# Nanobody designs against an esterase/lipase family protein

Target, a bacterial esterase/lipase family protein: MSERKPTVVLVHGAFADSSSWNGVVEKLQSHEYPVVAAGNPLRTLTTDAEYVRQFVASIGGPVVLVGHSYGGSVISNAAKGLRNVKALVFVAAFLPDEGESAITLSAKFPGSTLGEALRPVPVTLPDGGQVTDLYIDRARFHDQFAADVAEETTSVLAATQRPVTDAALGEGASAPAWKKARCTPGTCHTSARRSVLGA

Starting nanobody, numbered sequentially along the chain: QVQLVESGGGLVQAGGSLRLSCAASGRTEGILAMGWFRQAPGKEREFVAVVVTVNGNTDYAHSVKGRFTISRDNAKNTVYLQMNSLKPEDTAVYYCAVLSFGFRPGGFSYWGQGTQVTVSS

Modelled complex:
Amino acid sequence: MSERKPTVVLVHGAFADSSSWNGVVEKLQSHEYPVVAAGNPLRTLTTDAEYVRQFVASIGGPVVLVGHSYGGSVISNAAKGLRNVKALVFVAAFLPDEGESAITLSAKFPGSTLGEALRPVPVTLPDGGQVTDLYIDRARFHDQFAADVAEETTSVLAATQRPVTDAALGEGASAPAWKKARCTPGTCHTSARRSVLGA
Amino acid sequence: QVQLVESGGGLVQAGGSLRLSCAASGRTEGILAMGWFRQAPGKEREFVAVVVTVNGNTDYAHSVKGRFTISRDNAKNTVYLQMNSLKPEDTAVYYCAVLSFGFRPGGFSYWGQGTQVTVSS
Repeated sequence: MSERKPTVVLVHGAFADSSSWNGVVEKLQSHEYPVVAAGNPLRTLTTDAEYVRQFVASIGGPVVLVGHSYGGSVISNAAKGLRNVKALVFVAAFLPDEGESAITLSAKFPGSTLGEALRPVPVTLPDGGQVTDLYIDRARFHDQFAADVAEETTSVLAATQRPVTDAALGEGASAPAWKKARCTPGTCHTSARRSVLGA
Repeated sequence: QVQLVESGGGLVQAGGSLRLSCAASGRTEGILAMGWFRQAPGKEREFVAVVVTVNGNTDYAHSVKGRFTISRDNAKNTVYLQMNSLKPEDTAVYYCAVLSFGFRPGGFSYWGQGTQVTVSS
């Protein structure tokens, strides 16, 4: 009875969907890992994290959670209280401390382009809350998000992007699971593994 | 086009308090955050505080945390900076700024003209 391979759960960030992981999924499958590219609603950090937490809790074996960009904030909050998560892997991701958000981190550090390419759409949530869905403007999508991808592919990715709300980007983190070893974004882990898979 | 008007600057003795105000007008629907920066003579502009418009989430520079409080009046599109326990090193021109989305260049999109804060020994 050797150790079974963990299920790798991949969580996308803003302006993407699960297909953004296709290359990684193919690679992991070629090494016979069970792998799931989970959905991420991009509605609020709290509800996105709860959505992922419930999915991971349903998995009967060990899990490695992987988050890209905003998806790093999601997995960090989601891992709190989960007993089957063996590692967190952050790929070009936010590592917010308690109370920090993508928006406040962008405000603190020069050179952020967070607001440059975004196109707002007002949205009323099911509970009546008013938020703004944020899309990457189609004219800026290739340069901002997919610079190393062919233009015809970029056109499809721009058409299929999932928006993220300003509420999700502005919501402060709650006691995130990575916090045991305080780090700067992109250089930190606890029992988590940090990896650079690209932008 | 967002116009920002700061007020509340002035001269104060060390240990004193000031409250800065910044009113935003124009096309304010695209503002993600409002914040305060400061620039002392011969130094680069530095971050002071920020508040997220949708939920009121705040953050502060380490040097002012616990002494300064940023707040926002949503009805008036006005942000405030309450500055307590002021020190001579807080002397600077304080700028209000907004982080907006759309086609504006990176970082904060609009800046006020600044208001002078001078803290004497």

All structures and binding changes here are computed, and none has been checked by measurement.

## Mutant 1: F101Y + F103G

In the binder's CDR3, F101 rests against target L118, P120 and L134, while F103 only grazes target E116. Predicted affinity following these changes turns out about the same, so the starting design remains the running best.

Y101 keeps the same hydrophobic partners, G103 brushes target G115 and E116, and binder P105 now meets E116. Keeping a ring at 101 probably preserves what matters.

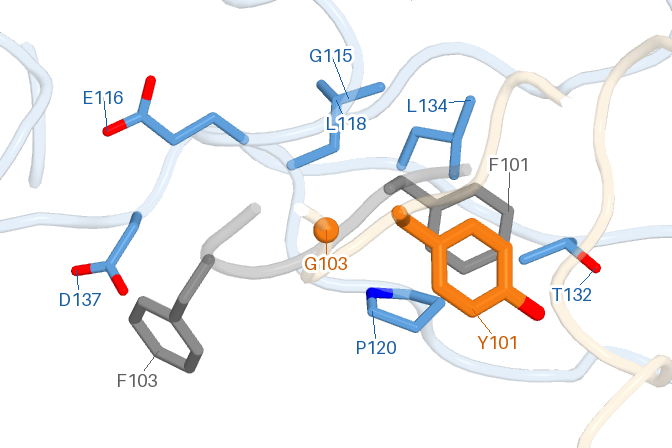
F101Y + F103G near target E116, L118, P120 and L134, with old side chains gray, new ones orange and target residues blue. Throughout, dashed lines are the polar contacts of just the one model drawn; the text goes by what most predictions agree on, which may be fewer bonds.

## Mutant 2: V52L + F103Y + G107P

Binder V52, in CDR2, sits against target I103. In CDR3, F103 skims target E116, and G107 shares a backbone hydrogen bond with target S112. The predicted direction of binding is steeply downward, and the changes are dropped.

The mutant cannot be placed reliably on the target. Leucine may crowd I103, and proline restricts the loop and lacks a backbone NH, but no single change can be blamed.

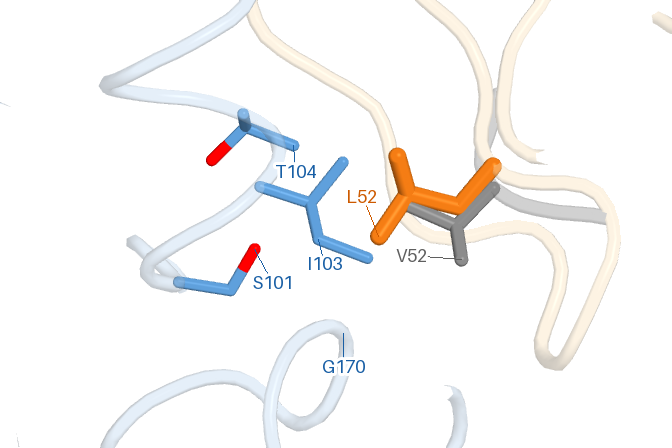
V52L with target S101, I103, T104 and G170.

## Mutant 3: N55T + D59L + S109M

In CDR2, binder N55 hydrogen-bonds to the backbone of target G170. Binder D59 touches target T104 and forms a salt bridge with K108, but lies near the like-charged E100. S109, in CDR3, has no stable partner. The set is predicted to improve affinity and becomes the running best.

T55 keeps the hydrogen bond and adds packing with target A167 and G170, L59 lies against T104 and K108, and M109 reaches P110. The pose shifts: binder F37 and F103 gain target P110 and R119 respectively, while binder G107 loses its bond to S112 and F108 leaves A107. Added nonpolar contact and relief from E100 plausibly outweigh the lost salt bridge, though the credit is shared.

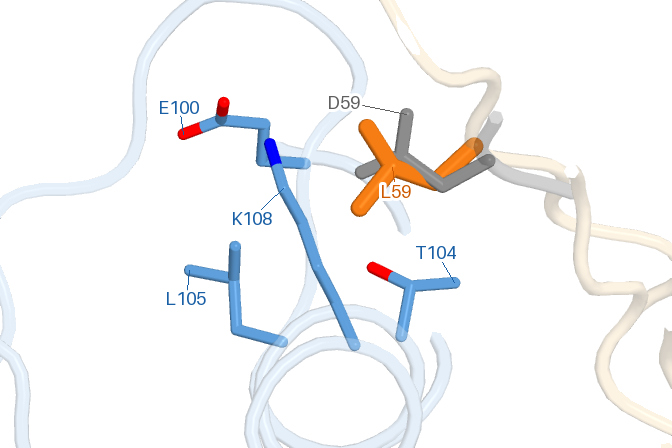
D59L with target E100, T104, L105 and K108.

## Mutant 4: T55N + L99I + M109S

Binder T55 engages target A167 and G170, L99 in CDR3 lies against target S106 and A107, and M109 covers target P110. The combination is predicted to be affinity-reducing and is set aside.

N55 retains only the hydrogen bond, I99 only A107, and S109 no lasting contact. Binder G107 and F108 recover their original partners, but L32, F37 and F103 lose target I103, P110 and R119 respectively. L59 evidently does not secure the earlier gain regardless of its surroundings, although L99I prevents a clean test of the two reversions.

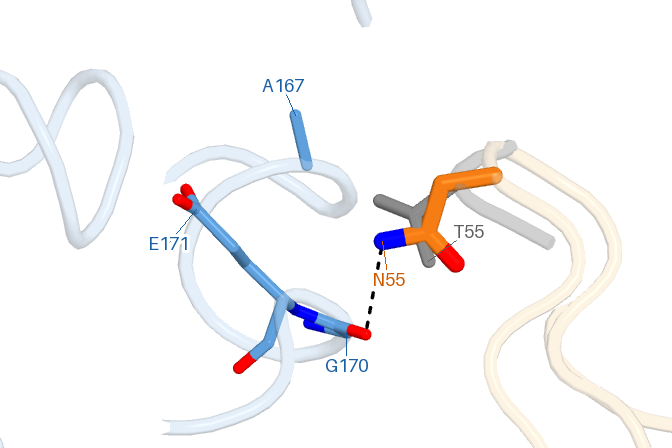
T55N with target A167, G170 and E171.

## Mutant 5: P105D

Binder P105, in CDR3, has no consistent contact in the running best. This mutant shows essentially no change in predicted affinity and is not kept.

D105 just reaches target E116, and binder F103 loses target R119. The position seems too peripheral for the like charges to matter much.

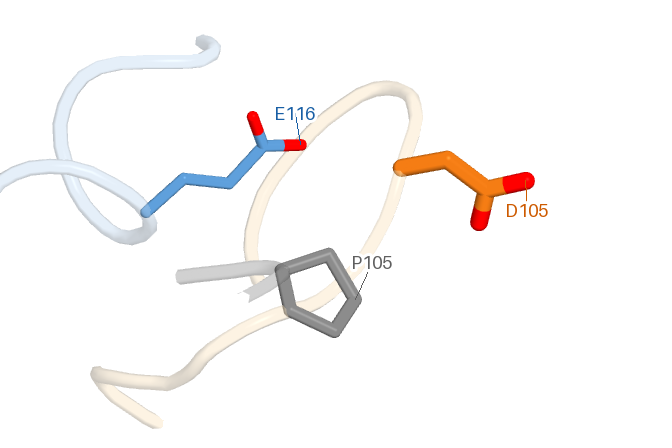
P105D beside target E116.

## Mutant 6: V50T + F108H

Binder V50, in CDR2, rests on target T104 and A107, while F108 in CDR3 makes only glancing contact with target E116. Predicted affinity following the pair turns out higher, making this the running best.

T50, similar in shape to valine, keeps both partners. H108 settles against target S112 and T113 and hydrogen-bonds to the S112 backbone. A polar ring probably suits this polar stretch, but a contribution from T50 cannot be excluded.

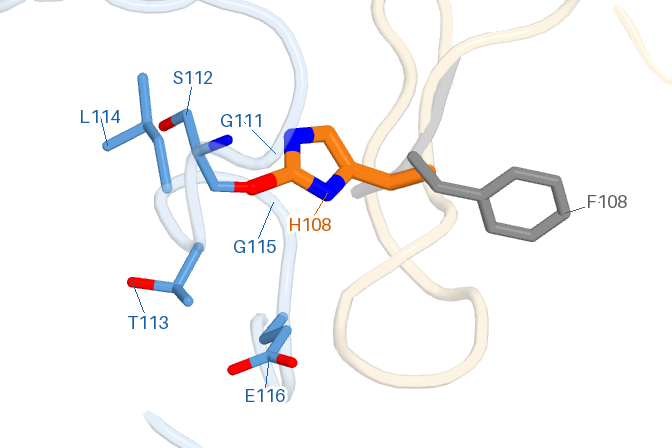
F108H with target S112, T113, G115 and E116.

## Mutant 7: P105D

In the current running best, binder P105 does lie against target E116. Predicted binding moves in neither direction to speak of, and proline stays.

D105 holds no contact. Binder F101 loses target L118, and the hydrogen bonds from binder G102 and H108 to the backbones of target G115 and S112 disappear. The contacts do not explain why this costs so little.

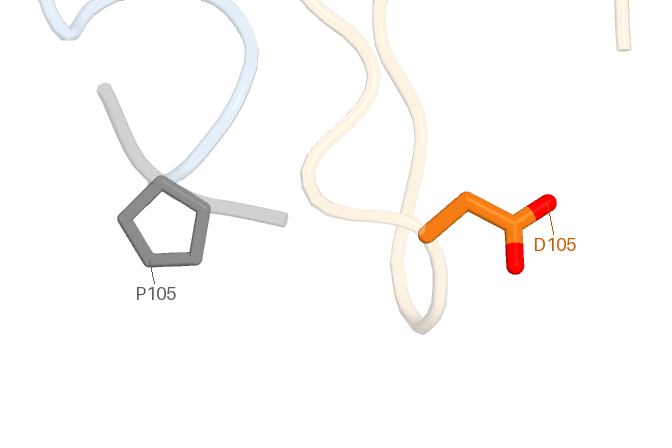
P105D, with no target residue near enough to be drawn.

## Mutant 8: L59M + F101L

Binder L59 contacts target T104 and K108, and F101 covers target L118, P120 and L134. The pair is predicted to weaken affinity and is dropped.

M59 keeps its partners and extends to target E100 and L105. L101 still touches the same patch, while binder L99 loses target S106. Leucine may cover the patch less fully than a ring, or flexible methionine may fit less snugly. Touching more residues does not guarantee a better prediction.

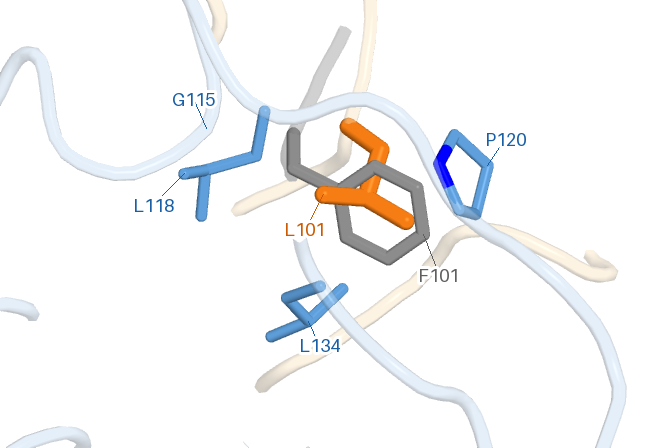
F101L with target G115, L118, P120 and L134.

## Mutant 9: V52S

Binder V52 sits against target I103 and G170. The change is predicted to be strongly affinity-reducing, so valine stays.

S52 makes only faint contact with target I103, T104 and G170, and binder T55 loses A167. New contacts appear, binder V54 with target A167, L59 with L105 and a hydrogen bond from N57 to T104, but they do not compensate. A small polar side chain probably leaves this nonpolar site underfilled.

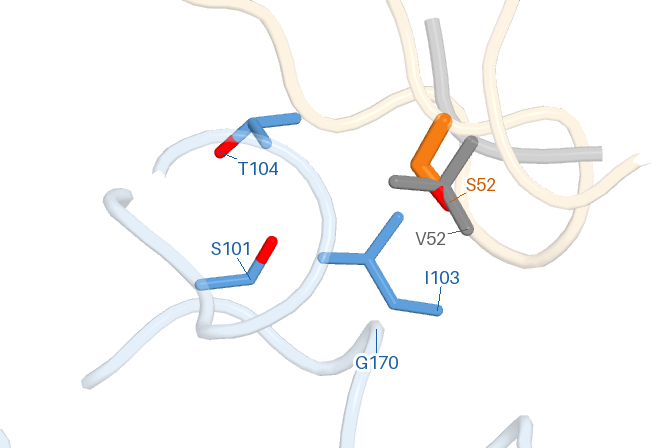
V52S with target S101, I103, T104 and G170.

## Mutant 10: L59F + R104K

Binder L59 lies along target T104 and K108, and R104 in CDR3 grazes target E116. This mutant shows a large loss in predicted affinity and is discarded.

No dependable binding arrangement emerges. Lysine preserves the charge at a marginal contact, so the bulky ring at 59 is the likelier cause, though it is not tested alone.

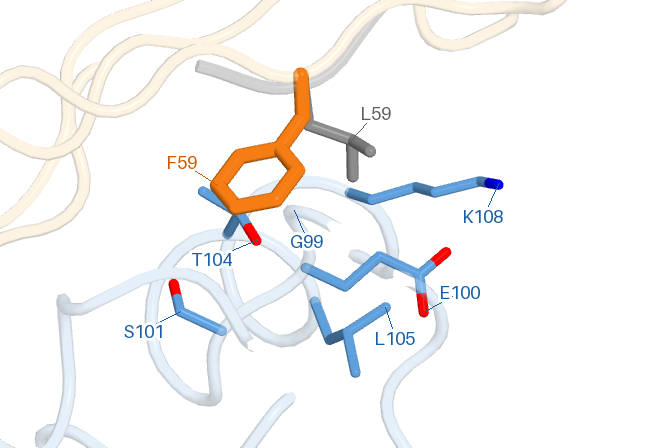
L59F with target E100, T104, L105 and K108.

## Mutant 11: V52I

Isoleucine adds one carbon to binder V52, which contacts target I103 and G170. Predicted affinity following V52I turns out far lower, and the running best stands.

The complex can no longer be modelled with confidence. Together with serine and the leucine of mutant 2, this suggests a tight site that needs nonpolar filling but has no room beyond valine.

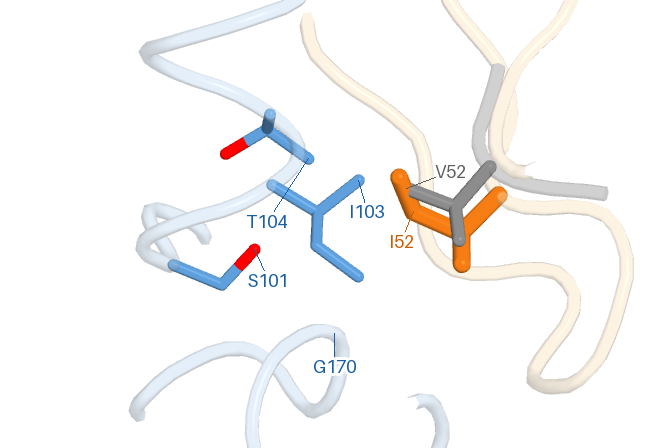
V52I with target S101, I103, T104 and G170.

## Mutant 12: L32I + A33G

In CDR1, binder L32 leans on target I103, and A33 lightly touches target I103 and A107. Predicted binding heads sharply downward, and neither change is kept.

I32 still meets I103, while G33 has no stable contact. Binder V54 gains target A167, and F37 loses target K108. These modest differences do not explain so large a drop; glycine or the altered branching may unsettle CDR1.

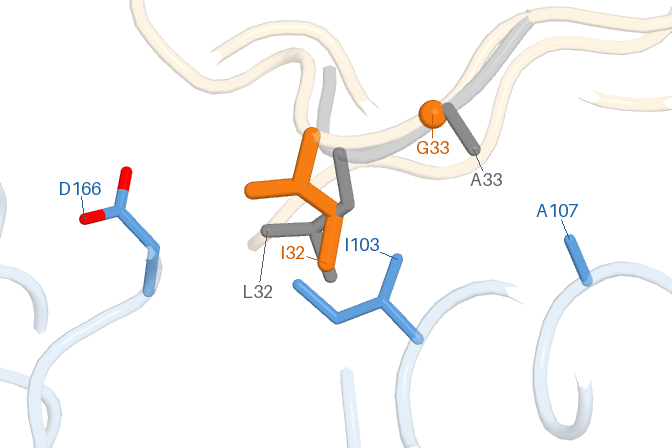
L32I + A33G with target I103, A107 and D166.

## Mutant 13: R104E + P105E

Binder R104 brushes target E116, and P105 rests against it. The pair is expected to weaken affinity and is not carried forward.

E104 loses contact, E105 only skims E116, and binder H108 loses both its packing and its hydrogen bond with target S112. Replacing a positive charge and adding two negative ones near E116 may cause repulsion. Since aspartate at 105 is tolerated, R104E or the combined charge is the more plausible cause.

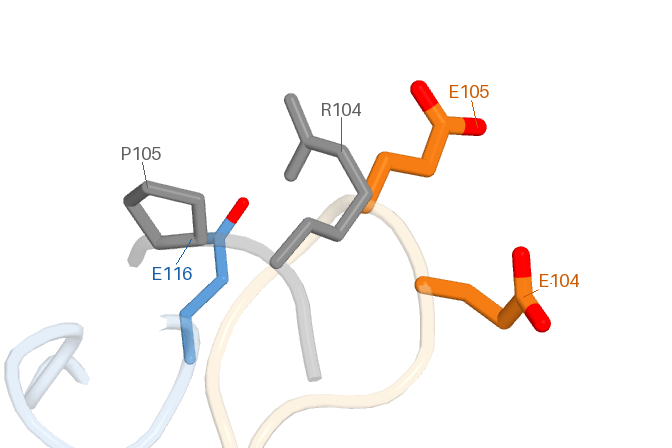
R104E + P105E beside target E116.

## Mutant 14: L59D + L99D + F101Y

Binder L59 contacts target T104 and K108, L99 contacts target S106 and A107, and F101 contacts target L118, P120 and L134. The set is modelled as affinity-reducing and is dropped.

D59 regains the K108 salt bridge along with its closeness to E100. D99 trades packing for a hydrogen bond to S106, and Y101 keeps its patch and adds G115. Binder H108 gains packing and a hydrogen bond with the backbone at target P110. Tyrosine is tolerated in mutant 1, so the cost probably lies in removing water from the new aspartates and losing leucine packing.

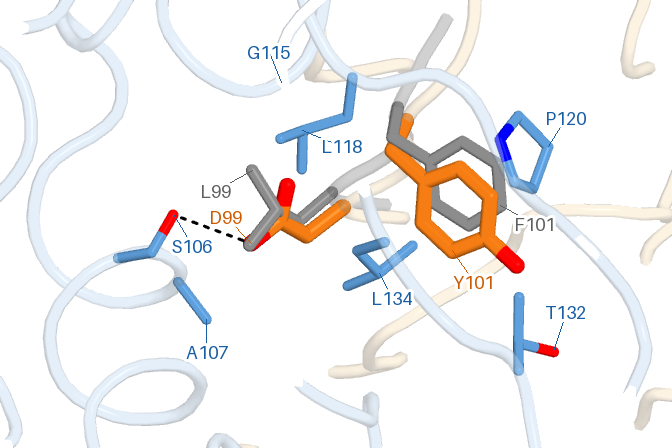
L99D + F101Y with target S106, A107, L118, P120 and L134.

## Mutant 15: L59F + P105Y

Binder L59 sits against target T104 and K108, and P105 against target E116. This mutant shows a large loss in computed affinity and is set aside.

Its position on the target is uncertain. Both mutants carrying F59 behave this way, which suggests the ring is too bulky there, although Y105 may contribute.

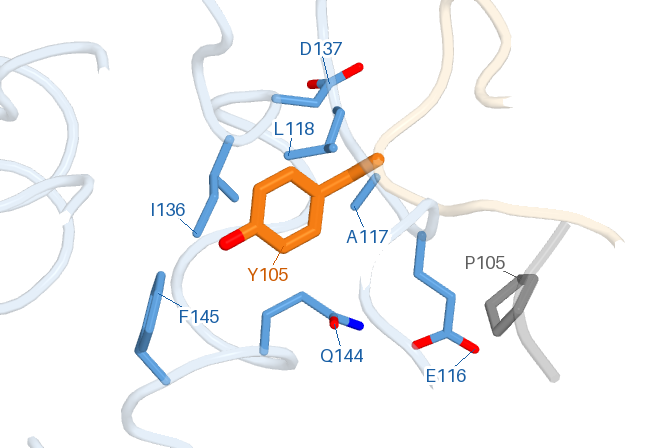
P105Y with target E116, A117, L118 and I136.

## Mutant 16: G107L

Binder G107 has no lasting target contact in the running best. Predicted affinity following G107L turns out higher, and this becomes the running best.

L107 nestles against target G115 and forms a backbone hydrogen bond with it, while binder G102 gives up its own. Binder H108 leaves target S112, and L32 and V54 gain target D166 and A167 respectively. The gain belongs to this one change, probably through added packing and a less flexible loop.

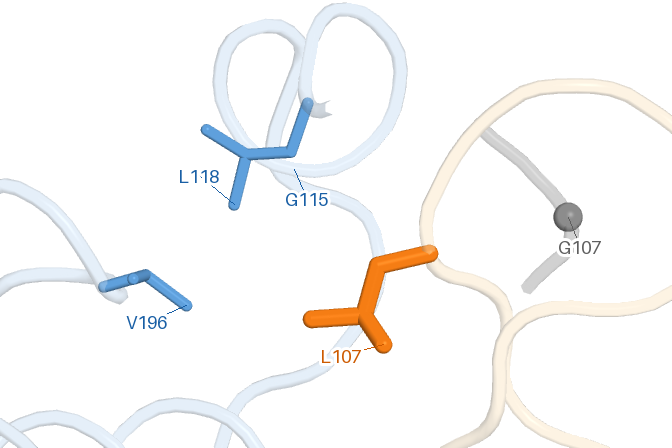
G107L with target G115, L118 and V196.

## Mutant 17: A33I + F101S

Binder A33 lightly contacts target I103 and A107, and F101 covers target L118, P120 and L134. The predicted direction of binding is steeply downward, and the changes are dropped.

No trustworthy placement is found. Serine would leave the hydrophobic patch largely uncovered, and isoleucine may overfill the space at 33; either could be responsible.

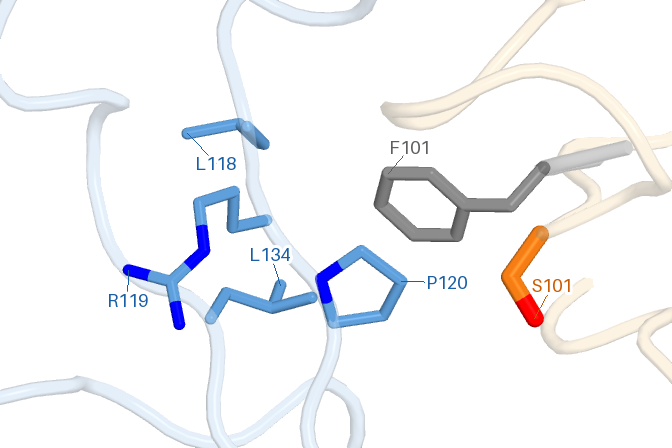
F101S with target L118, R119, P120 and L134.

## What the predictions favor

The best design overall is mutant 16, carrying V50T + N55T + D59L + G107L + F108H + S109M. It is predicted to bind far better than the start, with a confidently modelled interface.

Final nanobody: QVQLVESGGGLVQAGGSLRLSCAASGRTEGILAMGWFRQAPGKEREFVATVVTVTGNTLYAHSVKGRFTISRDNAKNTVYLQMNSLKPEDTAVYYCAVLSFGFRPGLHMYWGQGTQVTVSS

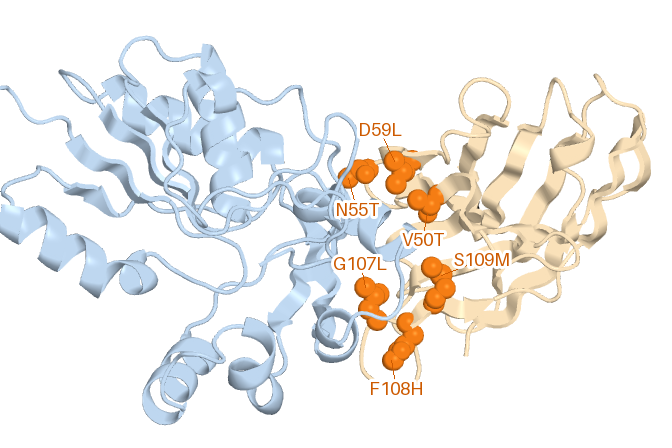
The final complex, with the target pale blue, the binder pale orange and side chains that differ from the start as orange spheres.

The predictions favor closely fitted, mostly uncharged side chains along the target helix from I103 to K108. Binder V52 is the clearest requirement, since both serine and isoleucine cause large predicted losses on their own. Around it, L32 meets target I103 and D166, T50 meets T104 and A107, L99 meets S106 and A107, and framework F37 and F47 meet K108. Leucine is the favored residue at binder 59, and A33 is best left small but not glycine, although both lessons rest on combined changes.

Target D166, A167 and G170 suit compact side chains at binder V54 and T55, with T55 also bonding to the G170 backbone. Binder N57 adds hydrogen bonds to target S101 and the G99 backbone. Across the interface, target L118, P120 and L134 appear to want an aromatic ring at binder 101. Leucine at binder 107 is favored against target G115, and M109 covers target A107 and P110. Binder H108 ends up against target E116, so its earlier bond to S112 looks dispensable.

The predictions argue against resizing binder 52, phenylalanine at 59, shrinking 101, aspartates at 59 and 99 together, and paired glutamates at 104 and 105 near target E116. On this surface, a snug fit appears to count for more than an extra salt bridge or hydrogen bond.